The starting design is a 75-residue helical minibinder directed at a bacterial GFA family protein. Every structure and effect described here is a model's prediction, untested by experiment.

Target: MRVSICHCLACQQRTGSAFGVQARFARERVTFFGTGTEFVRVGDSGGRATFRFCPTCGSTVYWEAEGIPGFVTVAVGAFADPGFMAPKVSVYEERRHAWAISPDLDIERWD

Starting design: QDFEEVLRKVQALSQRLSAMPDRSGEEQEEVKEEYIEYMRELLELVEEEDSEELWDQYFQAAYEFDKRLEELNQQ

Folding the sequences together gives this model.
Amino acid sequence: MRVSICHCLACQQRTGSAFGVQARFARERVTFFGTGTEFVRVGDSGGRATFRFCPTCGSTVYWEAEGIPGFVTVAVGAFADPGFMAPKVSVYEERRHAWAISPDLDIERWD
Amino acid sequence: QDFEEVLRKVQALSQRLSAMPDRSGEEQEEVKEEYIEYMRELLELVEEEDSEELWDQYFQAAYEFDKRLEELNQQ
Repeated sequence: MRVSICHCLACQQRTGSAFGVQARFARERVTFFGTGTEFVRVGDSGGRATFRFCPTCGSTVYWEAEGIPGFVTVAVGAFADPGFMAPKVSVYEERRHAWAISPDLDIERWD
Repeated sequence: QDFEEVLRKVQALSQRLSAMPDRSGEEQEEVKEEYIEYMRELLELVEEEDSEELWDQYFQAAYEFDKRLEELNQQ
């Protein structure tokens, strides 16, 4: 399991927030139950991602992206757990809001 | 093939994106298809060893490819 912060504009739009926080799991290690609403998004890179939403509350739950085949990405907020694992890396830093995340945070940053 | 060989192939595809002229859609699709194939191969190799170092390299390679592709497609 690997947790990241992503500042890309698609993640900002998807969350309606300053950035997305997501955890990635190998597909065979995850089992999902129930039915969710599906949406296919083509990102800024042209890569496709298939999203699943909770039909009860409309929240993004997980998605599968072409660029990392064999993985399922889960929105950290879907765990509803303030003790969830901290992110290891912050990516697309060039699109980060200047006020987003502490400058003192000890995290690997990719731009 | 071992992890490093496949990783080099993925990295070469990212470099190939950097060298592409704008509006090279057919070539981009060809590179994306090869990239996906190599990433599946990388995943198998990383899962066998299951080391943090190899996972870091796997996700860095995925990020680099996505970043280069985005740069090519955004003027």

The binder rests on the target through helices 2 and 3. Its L43, W55, Y58 and F59 gather around target F71, while its Y35, M39 and R40 follow the neighbouring target loop at G67 and P69. Further along helix 3, binder Y63 lies against target V91, Y92, W110 and D111, and the end of the helix meets target D44 and S45. This design is the current lead at the outset, and all edits are to the binder.

What does D22G/R40K/L69M do? Predicted affinity hardly moves, so the edits are dropped. M69 reaches target D44 as well as S45, K40 gives up target P69, and loop position 22 stays clear of the interface. The pose shifts, trading binder Y35's hydrogen bond to target G67 for one from binder Y58, so gains and losses may cancel.

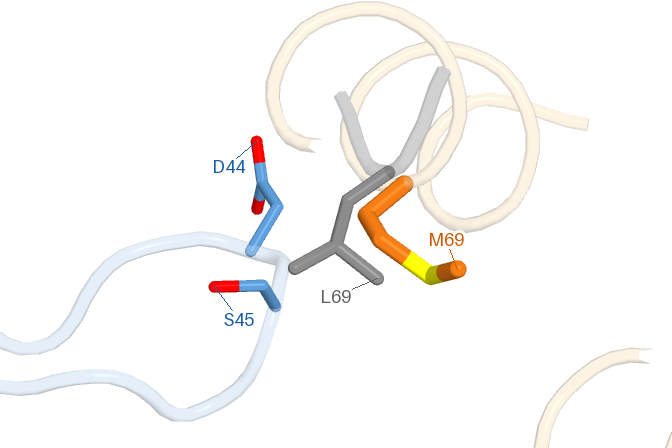
L69M beside target D44 and S45, with the old side chain in gray, the new one in orange and target residues in blue. Here and below, any dashes link polar atoms that lie close in one sampled model; the text counts only contacts that most of the models share.

How about L43W/F59T/E70F? The modelled interaction gets weaker, and no reliable pose emerges. The original L43 and F59 both touch target F71, and E70 pairs with target R95. Losing the ring at 59 or the charge at 70 could hurt, as could the bulk of tryptophan, but this trial cannot separate them.

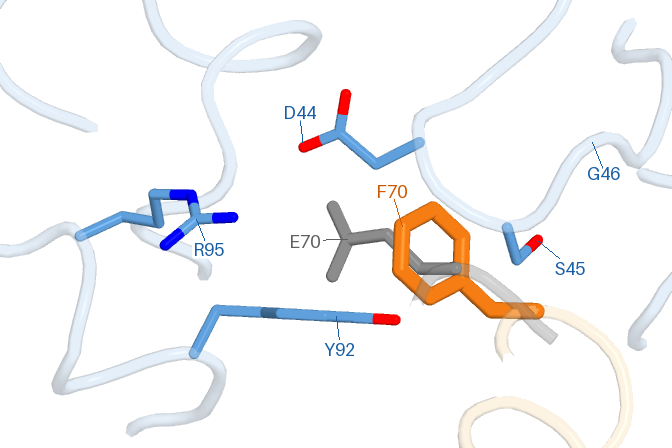
E70F with target D44, S45, Y92 and R95.

Does D66S/K67R, on helix 3, make a difference? Expected affinity stays about level. In the current lead, D66 hydrogen-bonds to target S45 and Y92, and K67 forms a salt bridge with target E94. Serine is still polar and arginine still positive, but the variant's placement is too uncertain to say whether those bonds survive.

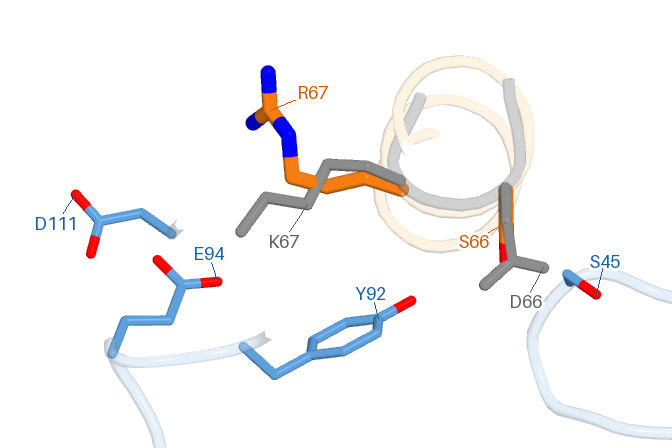
D66S and K67R near target S45, Y92, E94 and D111.

What happens with I36V? Predicted binding is essentially unchanged. This helix 2 residue only grazes target E66 and P69 in either form, so removing a methyl group probably costs little.

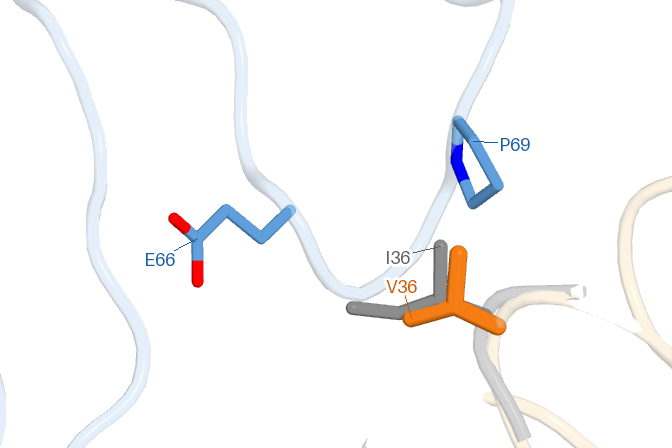
I36V next to target E66 and P69.

And W55F/D66S/L69N? The modelled interaction is about as strong as before. F55 keeps an aromatic ring on target F71. S66 loses aspartate's hydrogen bonds to target S45 and Y92, while the amide of N69 adds one to the backbone of that same S45, perhaps compensating.

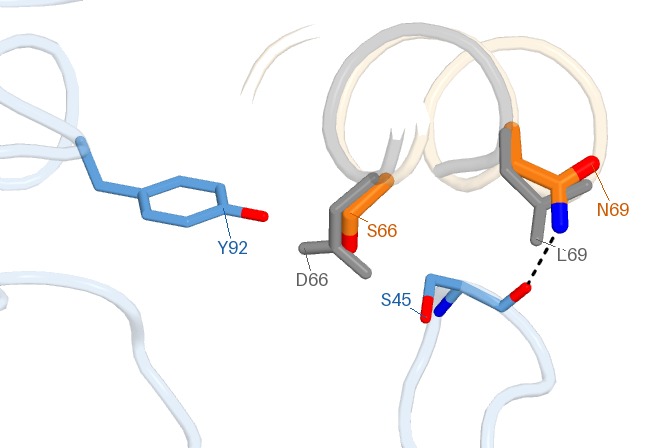
D66S and L69N with target S45 and Y92.

Where does Y63H/L69M/E70D take the design? Predicted affinity remains similar, though the pose is unresolved. Histidine puts a smaller ring where tyrosine meets target Y92 and W110, and aspartate keeps the negative charge that faces target R95. Like methionine for leucine, these swaps preserve some of the original chemistry, which may be why they are tolerated.

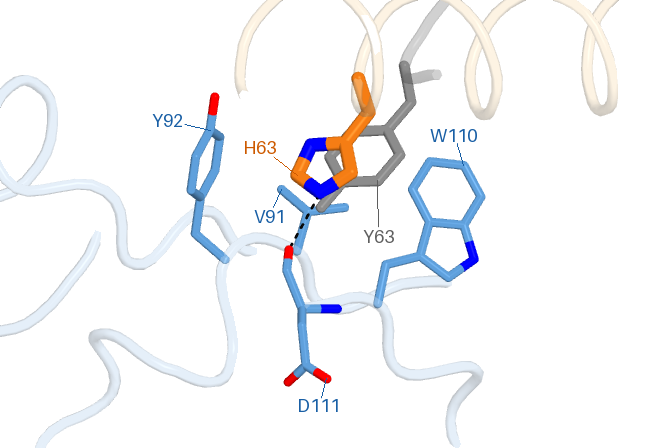
Y63H among target V91, Y92, W110 and D111.

What is the effect of Y58R alone? It is predicted to weaken binding. The tyrosine, on helix 3, leans against target F71. There is no dependable pose for the variant, but a flexible, charged arginine is plausibly a poor substitute for a ring in this hydrophobic cluster.

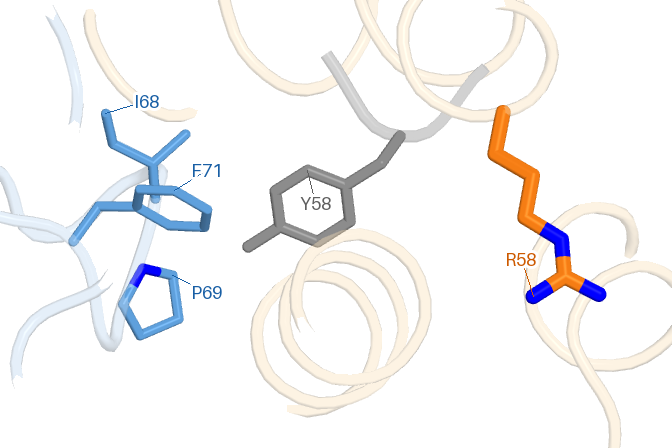
Y58R laid onto the earlier design's pose, with target I68, P69 and F71.

How does K32D/F59Y/K67Y fare? Predicted affinity falls, and the binder cannot be placed with confidence. In the current lead, K32 just brushes target G46, F59 sits against target R2, R24 and F71, and K67 pairs with target E94. The charge reversal, the added hydroxyl in a packed site or the lost salt bridge could each contribute.

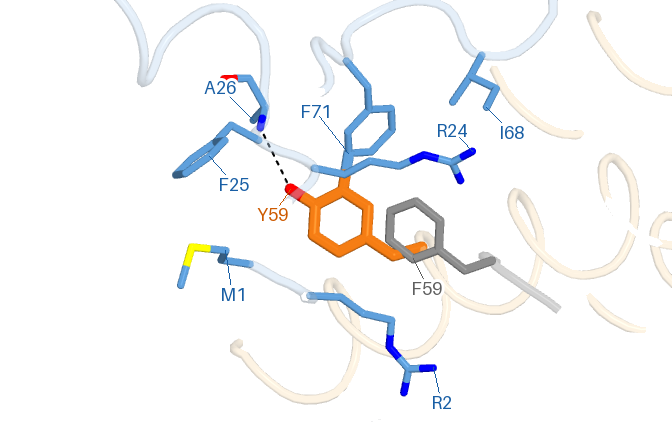
F59Y amid target R2, R24, I68 and F71.

What comes of D56N/Q74R? Little change in affinity is expected. Neutral N56 exchanges salt bridges with target R2 and K88 for hydrogen bonds to target R2 and E108, suggesting that its charge is dispensable. Near the end of helix 3, R74 loses the hydrogen bond to target D44 and approaches the like-charged target R95, without an evident net penalty.

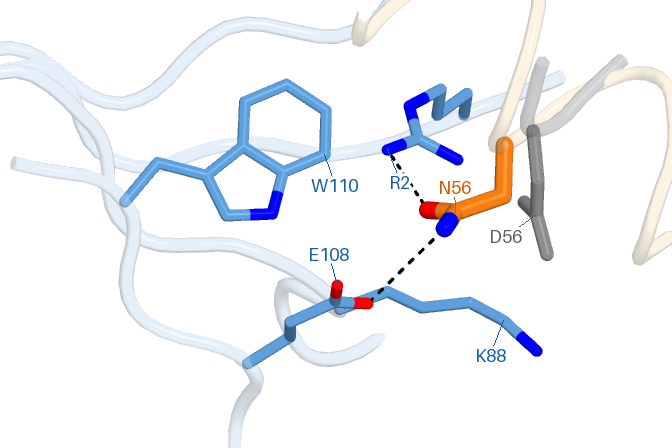
D56N with target R2, K88, E108 and W110.

What about E47F/Y63L/L69N? This combination is expected to reduce affinity, and the starting design remains the current lead. It removes a negative charge near target E28, but also the ring that lies against target Y92 and W110. Since L69N appeared in a neutral trial, the lost ring is a reasonable suspect, although without a trustworthy pose neither of the other edits is cleared.

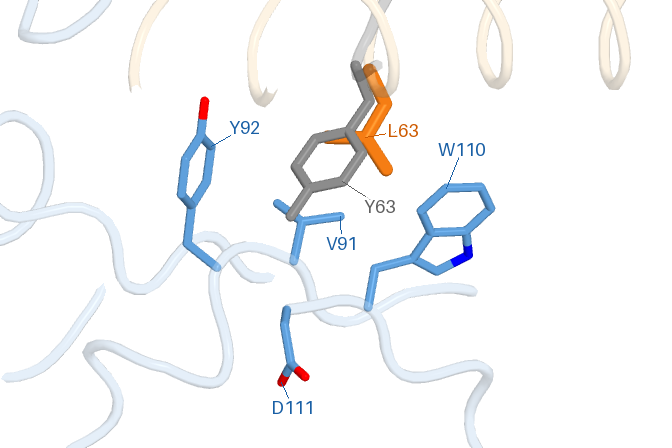
Y63L beside target V91, Y92, W110 and D111.

Does Q60R/L69M change things? The modelled interaction gets stronger, and this variant becomes the current lead. R60 stays against target W110 but loses glutamine's hydrogen bond to target E108, while M69 touches target S45 as leucine did. Elsewhere, binder K32 gains a salt bridge with target E66, and binder N73 a hydrogen bond to the backbone of target D44. A positive charge near the target's acidic E108 may help, and earlier combinations containing L69M were neutral, but neither edit is tested alone.

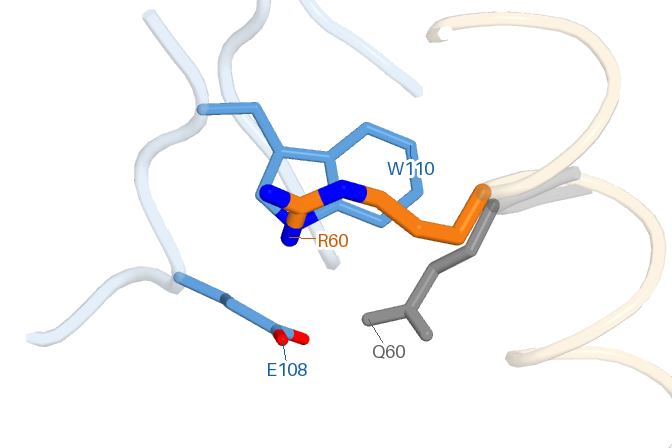
Q60R alongside target E108 and W110.

What does L43F do to this design? Predicted affinity rises sharply, and the edit joins Q60R/L69M in the current lead. From its place on helix 2, leucine reaches only target F71, whereas phenylalanine also covers target A26 and G70. Binder Y58 gains contact with target I68 and a hydrogen bond to the backbone of target P69.

Here a single edit earns the credit. Alanine and glycine leave room at a surface, and a flat ring probably fills that room better than leucine can. The earlier tryptophan may have been too large, or may have been undone by its companion edits.

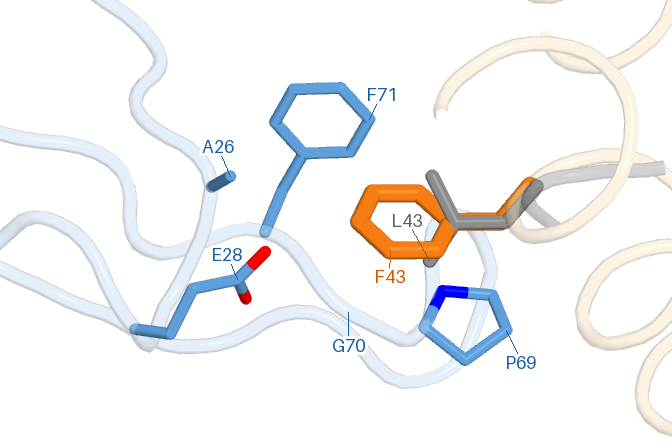
L43F with target A26, G70 and F71.

How does the design respond to K32F/L54I/Y63H? These edits are predicted to strengthen binding, and all are carried forward. F32 gives up lysine's salt bridge with target E66 and hydrogen bond to target G46, laying its ring against target G47 and E66 instead. H63 lets go of target V91 but stays on target Y92 and W110, and its hydrogen bonding moves to the backbone of target D111. Position 54 makes no lasting contact either way.

Binder W55 also spreads onto target M1, R2 and R24. Broader packing may explain the gain, though it cannot be assigned to any one edit.

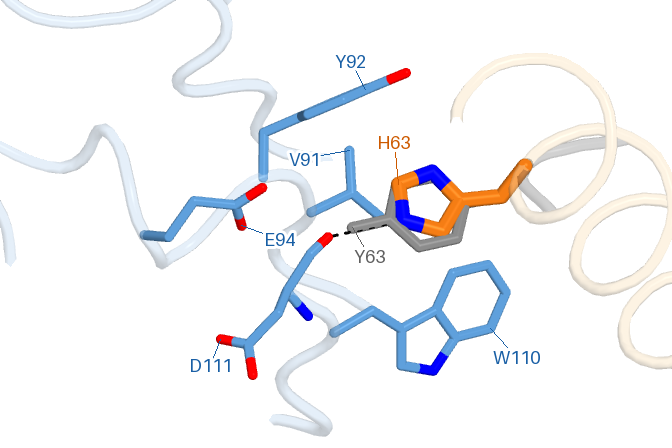
Y63H with target V91, Y92, W110 and D111.

Is anything different with I36V/L42M? Modelled binding holds roughly steady, and the current lead stays. I36 now rests on target E66, and valine loosens that to a glancing touch. Neither leucine nor methionine at 42, also on helix 2, engages the target consistently.

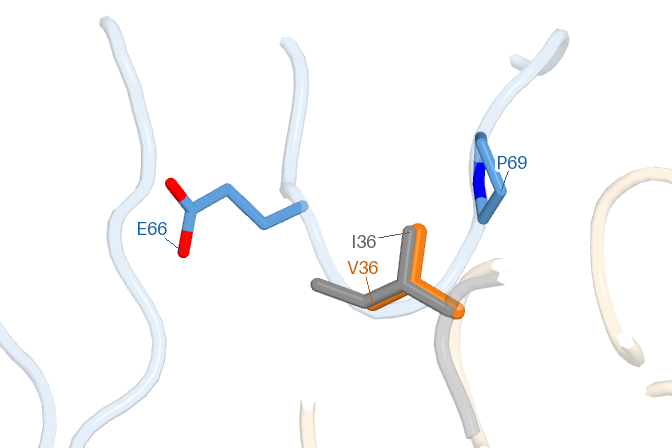
I36V near target E66 and P69.

What follows from F59R/K67P? The modelled interaction gets much weaker, and the binder adopts a different pose. F59 had nestled among target R2, R24, I68 and F71; R59 keeps only F71 of these and forms a salt bridge with target E28. Position 67 moves from target Y92 and D111 to target V89, V91 and W110. The target's arginines may repel the new one, and proline, lacking a backbone amide hydrogen, may distort helix 3.

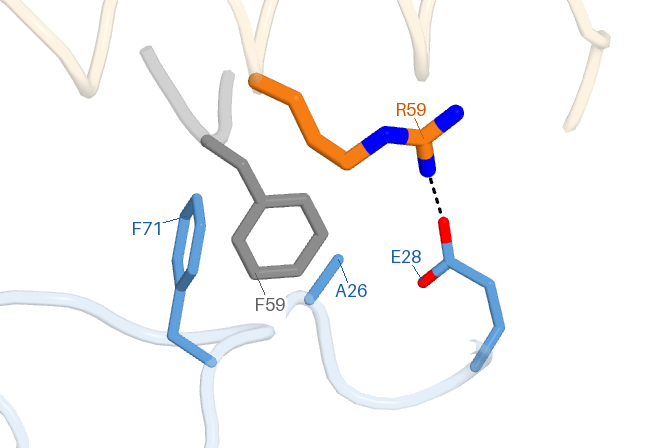
F59R with target A26, E28 and F71, the old binder laid onto the new pose.

And I36V by itself, on the current lead? Predicted affinity is about the same, so isoleucine stays. Valine again only skims target E66 and P69, suggesting that isoleucine's closer contact contributes little.

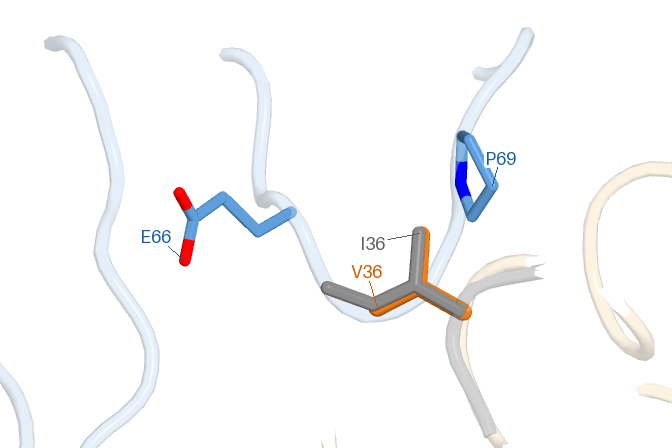
I36V shown with target E66 and P69.

The best design overall carries K32F/L43F/L54I/Q60R/Y63H/L69M. It has a confidently modelled interface and is predicted to bind far more strongly than the start.

Final design: QDFEEVLRKVQALSQRLSAMPDRSGEEQEEVFEEYIEYMRELFELVEEEDSEEIWDQYFRAAHEFDKRMEELNQQ

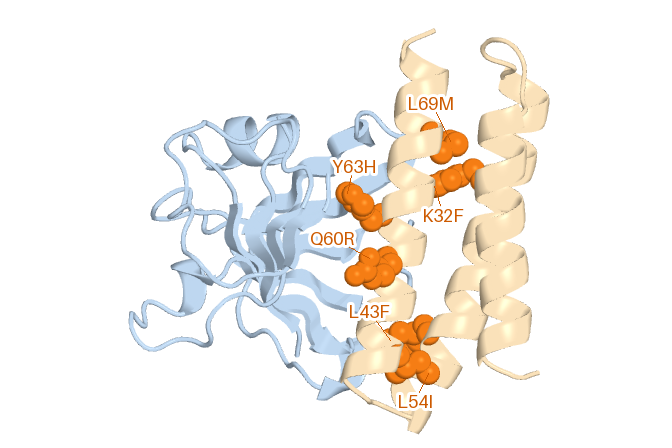
The final complex, with the target in pale blue, the binder in pale orange and side chains that differ from the start as orange spheres.

Above all, the predictions favor aromatic packing around target F71, supplied by binder F43, W55, Y58 and F59. Phenylalanine at 43 has the clearest support, and a ring at 58 is preferred to arginine. They also appear to favor a ring at binder position 63, tyrosine or histidine, against target Y92 and W110. Binder F32 on target G47 and E66, binder M69 on target S45, and binder R60, which pairs with target E108 in the final model, all belong to favorable combinations, though their separate contributions are unknown.

The binder is more forgiving at 36, which accepts valine, and at 56 and 66, where neutral polar residues pass in combination. The changes to avoid, as far as the predictions go, are arginine in the aromatic cluster and, less certainly because they came with other edits, replacing F59, putting leucine at 63 or introducing proline into helix 3.